Tuning a minibinder against a Streptomyces ATPase domain

The target is a histidine kinase-like ATPase domain-containing protein from Streptomyces.

Target sequence: MTNLLEAASPDARSMAQSGPGQLLIELDLSAKSIHHAKTIAMENVRLWGLDELAPDIGLSVAELLTNVMRHAAPAVEDGGLKAGHCLVQRVAGGVVVVVHDDDPGLPQERDADPDSVDGRGLILVRALAANVIVVPSPTGKDIVAVFMSPGPAAP

Starting binder sequence: SLSEEEIEEIVDRYVREGLVDVKNEAQERVIIEALRIMFEEQGLTEEEALRVARRIVEEVKRRRAQ

Predicted starting complex, target first:
């Protein structure tokens, strides 16, 4: 059923766990590991029979993880890669993507500059997802993107 | 386990800061599930997470009706 996927690169470690309607990815954030996370997310969404959502979910995973990577421009420690955490889960009526960010700073509309890389990422995700929710947590914040299933599994 | 006071503090923060919006009735269940998942990842039990998630959506809807 569920297999642990090993990191593809010695410079950027990642581990993915998949099960029925759930994909959890933990990774050392880099352009390469984010690309792998996007690919794995799209593959799993297609396996769930939600092919119509896979491109938007894949792009959103990549943009959200890229946003997290860039908010912590210097690494937490001596220039190491920032850890990333991404959950993709099928629920009744759709798919939920949760990306954790250790930076508690909330992305606001006033901070969403369309000419900046950070602004483009969230603007794109808000255009692709039915809803984007940014919530605080004790260790930072979670960015939550919601995608509505068009099929009979609608709520 | 969370007390009712702790739950209310979480709910008040989310609503006060405008962290959640429910754009239409079709989204309610998916938003509740999304919040439940997020709170579980933050360490709440499934029951606690669902309770908080439902309360947040209820309060967001209540304010919108005002």
């Amino acid at each position: 059923m569920t297999n642990l996927l090993e990191a593809a690169s010695p410079d950027a470690r990642s581990m993915a766990q998949s099960g029925p309607g759930q994909l959890l990815i933990e990774l050392d954030l880099s352009a390469k590991s984010i690309h792998h996370a996007k690919t794995i997310a799209m593959e799993n969404v297609r396996l769930w029979g939600l092919d119509e959502l896979a491109p938007d979910i894949g792009l959103s995973v990549a943009e959200l993880l890229t946003n997290v990577m860039r908010h912590a421009a210097p690494a937490v420690e001596d220039g190491g890669l920032k850890a990333g955490h991404c959950l993709v889960q099928r629920v009744a009526g759709g798919v939920v993507v949760v990306v954790h960010d250790d930076d508690p700073g909330l992305p606001q509309e006033r901070d969403a500059d369309p000419d900046s890389v950070d602004g483009r990422g969230l603007i794109l995700v808000r255009a692709l997802a039915a809803n984007v929710i940014v919530v605080p947590s004790p260790t930072g914040k979670d960015i939550v993107a919601v995608f509505m299933s068009p099929g009979p599994a609608a709520p | 386990s969370l007390s009712e006071e702790e739950i209310e503090e979480i709910v008040d923060r989310y609503v006060r800061e405008g962290l959640v919006d429910v754009k239409n009735e079709a989204q309610e269940r998916v938003i509740i599930e999304a919040l439940r998942i997020m709170f579980e990842e933050q360490g709440l039990t499934e029951e606690e997470a669902l309770r908080v998630a439902r309360r947040i959506v209820e309060e967001v809807k209540r304010r919108r009706a005002q």

Every structure and every change in binding described here is a computed prediction, not a measurement.

Step 1. The binder is altered by p.Leu35Glu, in helix 2, and its predicted grip on the target loosens. Leu35 only grazes the target's Val135, yet with glutamate the binder has no reliable placement. A charge may be costly so near a nonpolar surface. The starting design remains the parent.

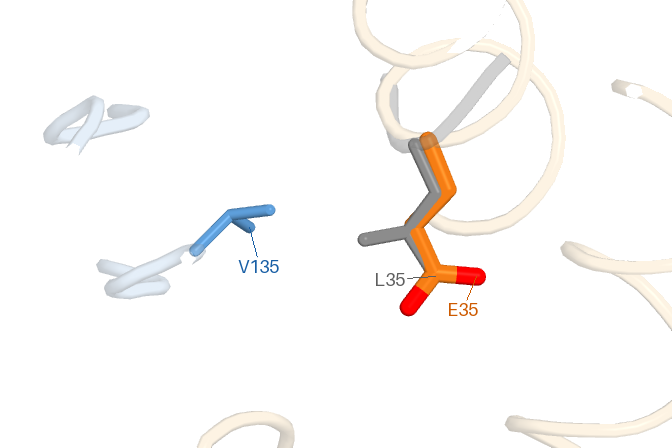
The p.Leu35Glu site near the target's Val135, with the old side chain gray, the new one orange and target residues blue. In every panel, a dashed line is a polar contact in that particular model; the description keeps to bonds found in a majority of the models.

Step 2. In simulations of the complex, the p.Ile31Leu variant is predicted to bind less favorably than the parent. Ile31, in helix 2, rests against the target's Asn131 and Ile133, and the variant finds no convincing pose. Leucine is the same size but branches farther from the backbone, so shape probably matters here. Isoleucine stays.

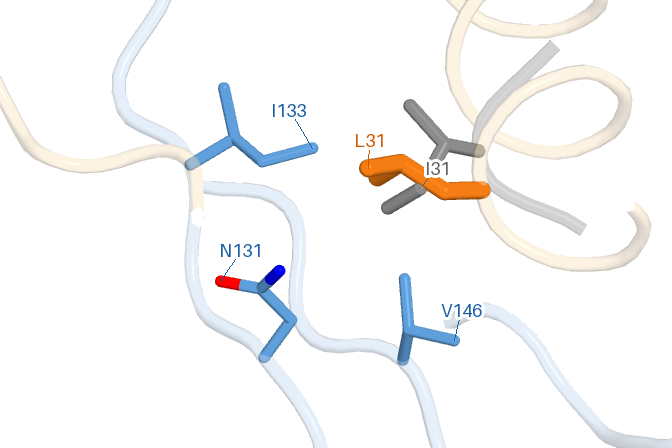
The p.Ile31Leu site with the target's Asn131, Ile133 and Val146.

Step 3. In our computational screen, p.Ile37Leu is predicted to strengthen binding greatly. This helix 2 residue keeps its contact with the target's Gln89 and gives up Val96. Farther away, the binder's Glu17 and Leu19 reach the target's Leu106, and Leu19 forms a backbone hydrogen bond with its Val134, while contacts with its Ile133, Val135 and Ser137 thin out. Leucine may let the binder settle differently, bringing the loop that holds Leu19 against the target's strand. This variant becomes the parent.

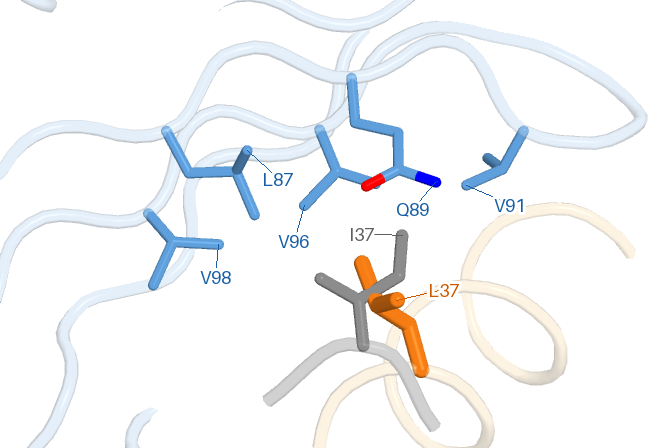
The p.Ile37Leu site with the target's Leu87, Gln89, Val91, Val96 and Val98.

Step 4. There is reason to expect that p.Ile7Leu, p.Ile31Val and p.Glu41Ala together make binding stronger. Position 7 in helix 1 and position 41 in helix 2 have no lasting target contact before or after. Val31 keeps isoleucine's early branching and its contact with the target's Asn131, and the binder's Gln27 gains a contact with the target's Met148. No single mutation can take the credit, and all three are carried forward.

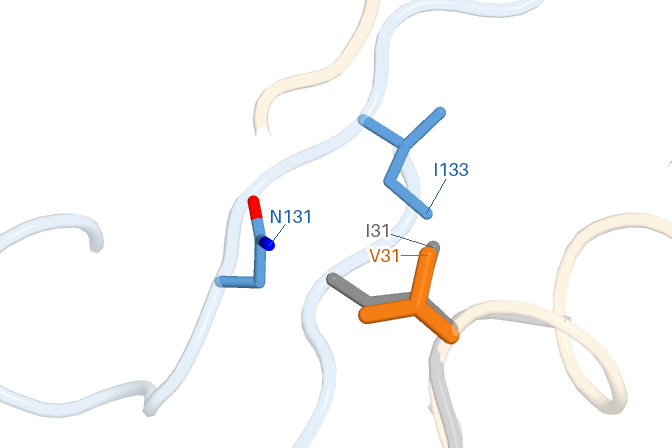
The p.Ile31Val site with the target's Asn131 and Ile133.

Step 5. For the p.Ala34Val variant, the modelled interface binds worse. Ala34, in helix 2, sits against the target's Val96, whereas valine meets Ile133. Despite gains elsewhere, the binder's Val30 loses the target's Gly93 and Val146, and its Val31 loses Asn131. The extra bulk plausibly props the helix away from the target's strands, and the parent keeps alanine.

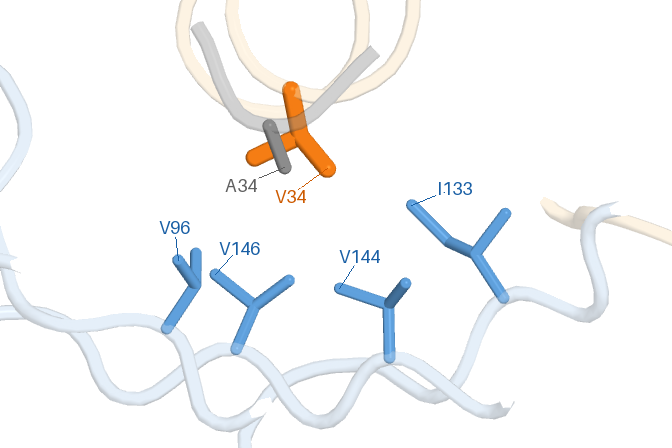
The p.Ala34Val site with the target's Val96, Ile133, Val144 and Val146.

Step 6. The binder is altered by p.Leu19Met, p.Gln27Ser and p.Val31Ala, and its predicted grip loosens sharply. In the parent, the loop residue Leu19 lies against the target's Leu106, Val134 and Pro136. In helix 2, Gln27 hydrogen bonds to the target's Asn131 and Ala130 backbone, and Val31 touches that same asparagine. The variant cannot be placed with confidence. Shorter side chains at 27 and 31 may fall short of their partners, but the three effects cannot be separated. None is kept.

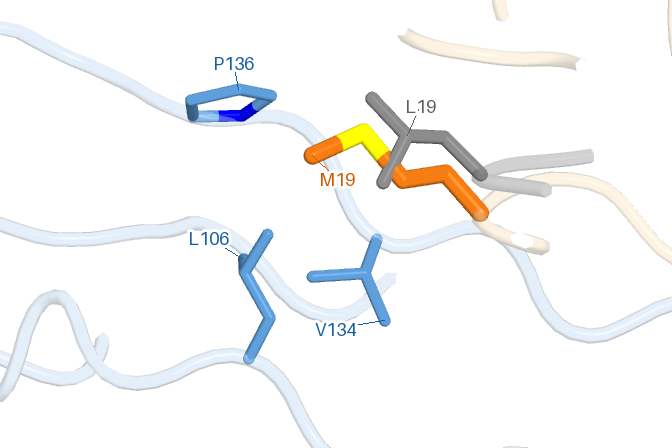
The p.Leu19Met site with the target's Leu106, Val134 and Pro136.

Step 7. In simulations, the p.Tyr14Gln variant is predicted to bind about as favorably as the parent. Tyr14, in helix 1, only skims the target's Val134, Val135 and Pro136. Glutamine hydrogen bonds to the Val134 backbone and leans on Val135, but the binder's Leu19 and Val20 lose the target's Pro136 and Ile133, respectively, and its Val31 trades Asn131 for Ile133. Gains and losses seem to cancel, and tyrosine stays.

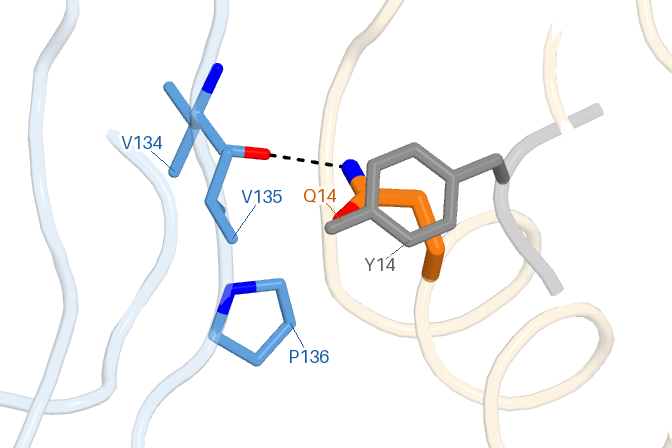
The p.Tyr14Gln site with the target's Val134, Val135 and Pro136.

Step 8. Our screen predicts that p.Met38Val weakens binding. Met38, in helix 2, stretches across the target's Val98, Val135, Asp142 and Val144. Valine holds only Val98 and Val135, and new contacts from the binder's Tyr14 and Gln42 apparently do not make up for it. Methionine's long, flexible chain seems better able to span this patch, and it is retained.

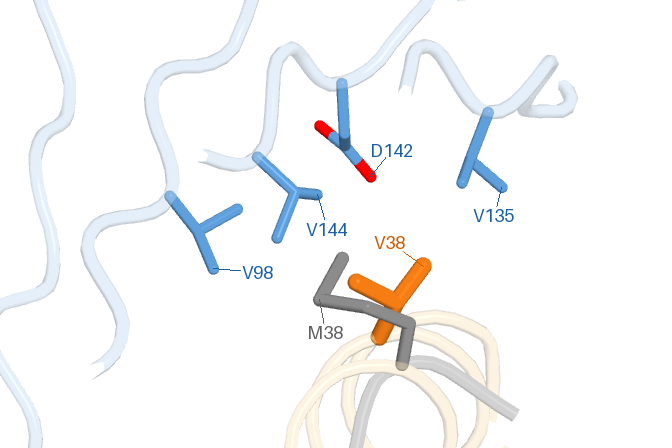
The p.Met38Val site with the target's Val98, Val135, Asp142 and Val144.

Step 9. There is reason to expect that p.Arg29Glu makes binding stronger. Arg29, in helix 2, just brushes Ala92 in a target loop, and glutamate makes no persistent contact at all. The contacts do not explain the gain, though reversing the charge could affect longer-range electrostatics. Glu29 joins the parent.

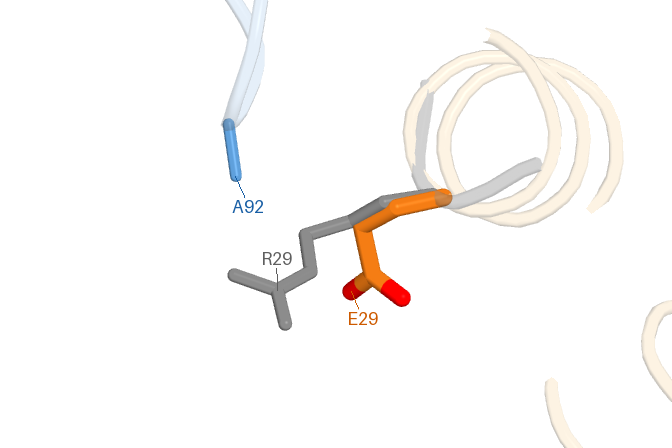
The p.Arg29Glu site near the target's Ala92.

Step 10. With p.Ala26Glu, p.Val31Glu and p.Glu33Asp, all in helix 2, the modelled interface binds far worse. In the parent, Ala26 lightly touches the target's Met148, Val31 meets its Asn131, and Glu33 lies along its Val91 and Ala92. No dependable pose emerges for the variant. Burying a charge at 31 is one plausible cause, and aspartate also has less reach than glutamate and suits helices less well. The set is dropped.

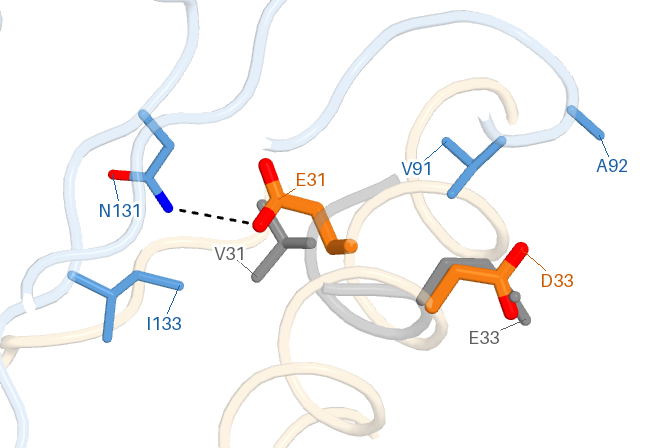
The p.Val31Glu and p.Glu33Asp sites with the target's Val91, Ala92, Asn131 and Ile133.

Step 11. The binder is altered by p.Glu17Ser, p.Leu19Val and p.Gln42Met, and its predicted grip becomes much looser. In helix 1, Ser17 loses glutamate's slight contact with the target's Leu106. Val19 only grazes the target's strand, without leucine's Leu106 contact or backbone bond to Val134. In helix 2, Met42 touches the target's Ser137 but gives up glutamine's hydrogen bond to the Pro136 backbone. Any of these losses could contribute, and the parent stands.

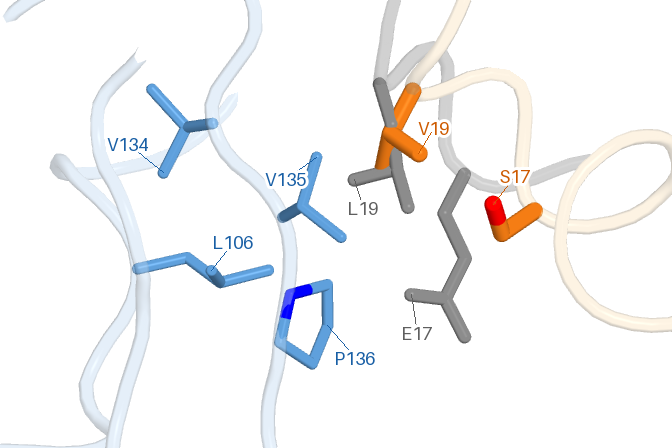
The p.Leu19Val and p.Glu17Ser sites with the target's Leu106, Val134, Val135 and Pro136.

Step 12. In simulations, the p.Tyr14Leu variant is predicted to bind far less favorably than the parent. Here the parent's tyrosine rests on the target's Pro136, and leucine touches both that residue and Val135. However, the binder's Arg13 and Leu19 lose Pro136, and its Gln27 loses the bond to the target's Ala130 backbone. Since glutamine is tolerated, a missing ring cannot be the whole story, and leucine may instead unsettle its neighbors. It is not adopted.

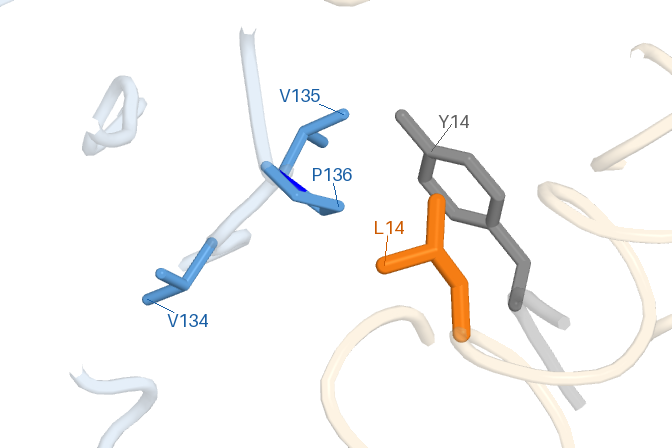
The p.Tyr14Leu site with the target's Val134, Val135 and Pro136.

Step 13. In our screen, p.Glu17Gln, p.Leu19Arg and p.Val22Glu are together predicted to weaken binding greatly. The parent's Glu17 and loop residue Val22 make only glancing contact with the target's Leu106 and Asn131, respectively, and the variant's position on the target is uncertain. Arg19 is the natural suspect, as it brings a charge to the nonpolar patch that leucine covers, but it is not tested alone. All three are discarded.

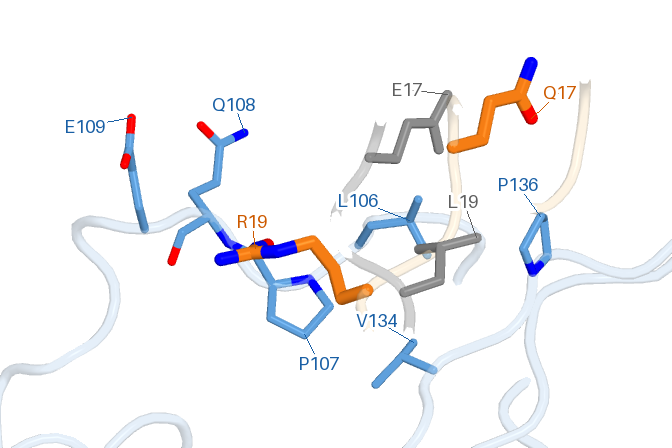
The p.Leu19Arg and p.Glu17Gln sites with the target's Leu106, Glu109, Val134 and Pro136.

Step 14. There is reason to expect that p.Asp21Tyr, p.Ala26Phe and p.Gln27His leave binding about as strong as before. In the loop, Tyr21 trades a backbone bond to the target's Asn131 for one to Val132, and also touches its Glu109 and Arg126. Phe26 only brushes the target's Asn131. His27 keeps the target's Met148 and bonds to Asn131 through its own backbone, but loses the bond to Ala130. The added contacts may merely offset the lost ones, and the parent is unchanged.

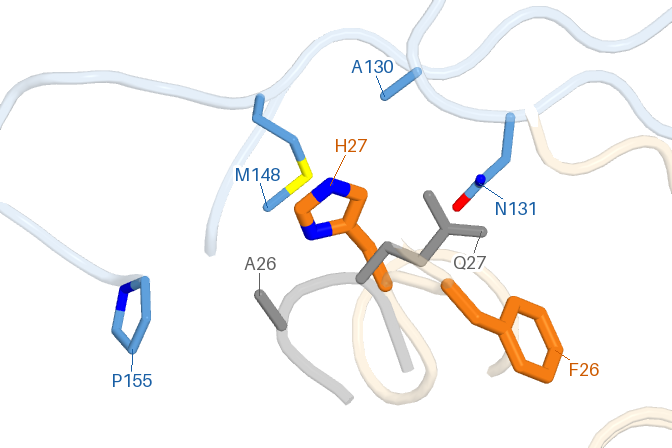
The p.Gln27His and p.Ala26Phe sites with the target's Ala130, Asn131 and Met148.

Step 15. For the p.Met38Leu variant, the modelled interface binds worse. Leucine keeps the target's Asp142 and Val144 but loses Val98 and Val135, the reverse of valine in step 8. The binder's Leu19 also lets go of the target's Leu106 and Val134, backbone bond included. Neither branched replacement appears able to cover the whole patch, so Met38 stays.

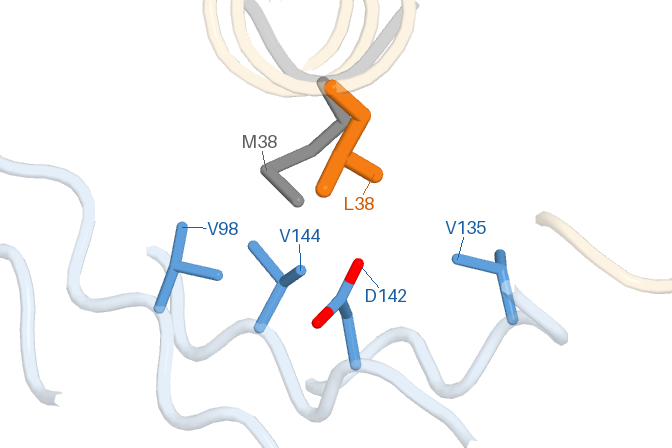
The p.Met38Leu site with the target's Val98, Val135, Asp142 and Val144.

Step 16. The binder is altered by p.Leu19Ile, and its predicted grip loosens. Isoleucine retains the target's Pro136 but loses Leu106 and Val134, along with the backbone hydrogen bond. Valine loses that bond too in step 11, which suggests that branching close to the backbone hinders the loop from pairing with the target's strand. The parent keeps leucine.

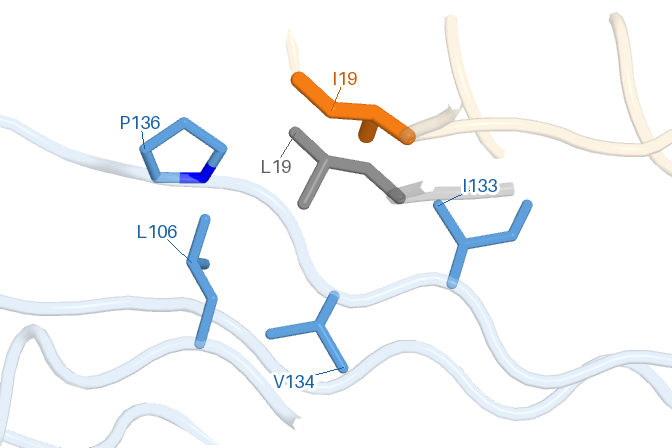
The p.Leu19Ile site with the target's Leu106, Ile133, Val134 and Pro136.

Step 17. In simulations, the variant carrying p.Leu19Phe, p.Gln27Trp and p.Val30Met is predicted to bind far less favorably than the parent. Phe19 preserves the backbone bond to the target's Val134 but swaps Leu106 and Pro136 for Arg126 and Val132. Trp27 lies against the target's Ala130, Asn131 and Met148 without glutamine's hydrogen bonds. In helix 2, Met30 adds the target's Val91 and Gly94 to valine's contacts. Broader packing seems not to repay what is lost, though no one mutation can be blamed. None is carried forward.

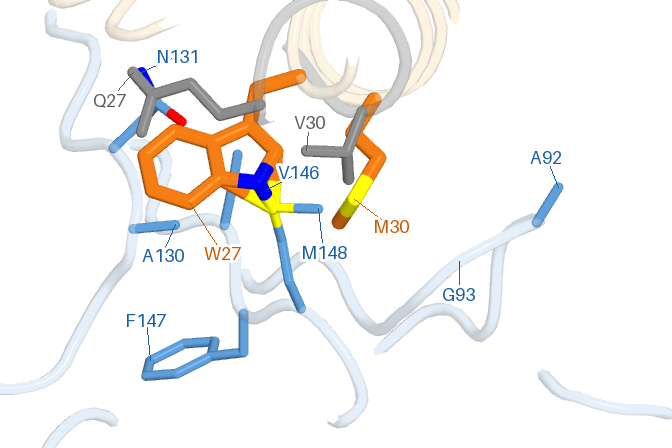
The p.Val30Met and p.Gln27Trp sites with the target's Gly93, Ala130, Asn131, Val146 and Met148.

Step 18. Our screen predicts that p.Val20Thr, p.Gln27Glu and p.Leu37Arg together weaken binding greatly. The variant has no trustworthy pose, so any explanation is tentative. Threonine adds polarity where the loop's Val20 meets the target's Ile133. Glutamate cannot donate a hydrogen bond to a backbone carbonyl as glutamine can, and arginine brings bulk and charge where Leu37 meets the target's Gln89. The parent stands.

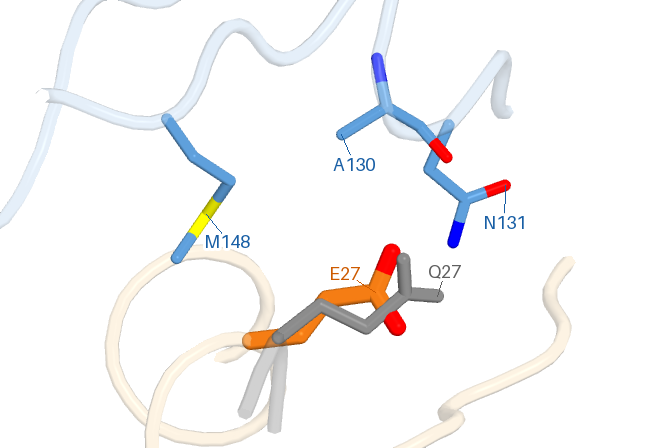
The p.Gln27Glu site with the target's Ala130, Asn131 and Met148.

Step 19. There is reason to expect that p.Ala34Asp makes binding much weaker. The parent's Ala34 lightly touches the target's Val96, Ile133, Val144 and Val146, and with aspartate the complex has no clear arrangement. A carboxylate there would probably shed water without finding a polar partner. Taken with step 5, this points to a cramped, nonpolar site, and alanine stays.

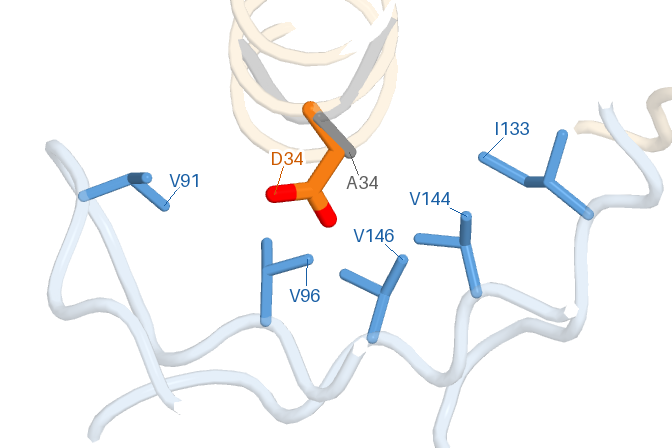
The p.Ala34Asp variant laid onto the earlier design's pose, with the target's Val91, Val96, Ile133, Val144 and Val146.

The best design overall is the parent from step 9, carrying p.Ile7Leu, p.Arg29Glu, p.Ile31Val, p.Ile37Leu and p.Glu41Ala. It is predicted to bind far better than the starting design, with a confidently modelled interface.

Final binder sequence: SLSEEELEEIVDRYVREGLVDVKNEAQEEVVIEALRLMFEAQGLTEEEALRVARRIVEEVKRRRAQ

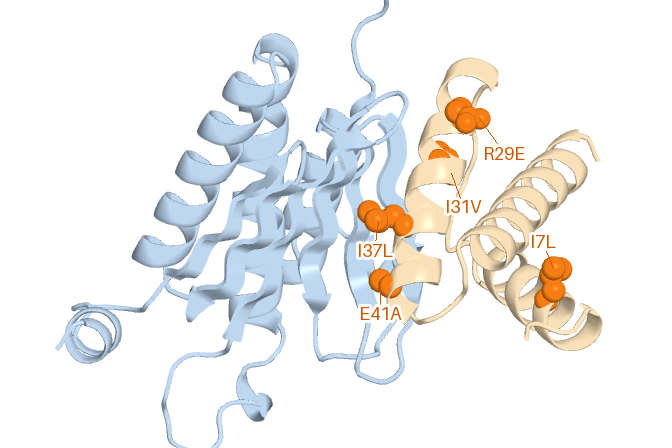
The whole final complex, with the target pale blue, the binder pale orange and the side chains that differ from the start as orange spheres.

For this target, the predictions favor a binder whose helix 2 lays well-fitted nonpolar side chains across the target's strands. That means valine or isoleucine at 31, a small alanine at 34, leucine at 35 and 37, and a long, flexible methionine at 38. Val30 also contributes packing. In the binder's loop, they favor Leu19, which covers the target's Leu106 and Pro136 while its backbone pairs with Val134, with Val20 alongside on the target's Ile133.

Around that core, the binder's Gln27 and Gln42 supply hydrogen bonds to the target, although both are varied only alongside other mutations. Binder position 14 accepts tyrosine or glutamine, and glutamate is preferred to arginine at 29. The predictions argue against negative charge at 34 or 35, extra bulk at 34, leucine at 14 or 31, isoleucine at 19 and shorter, branched side chains at 38.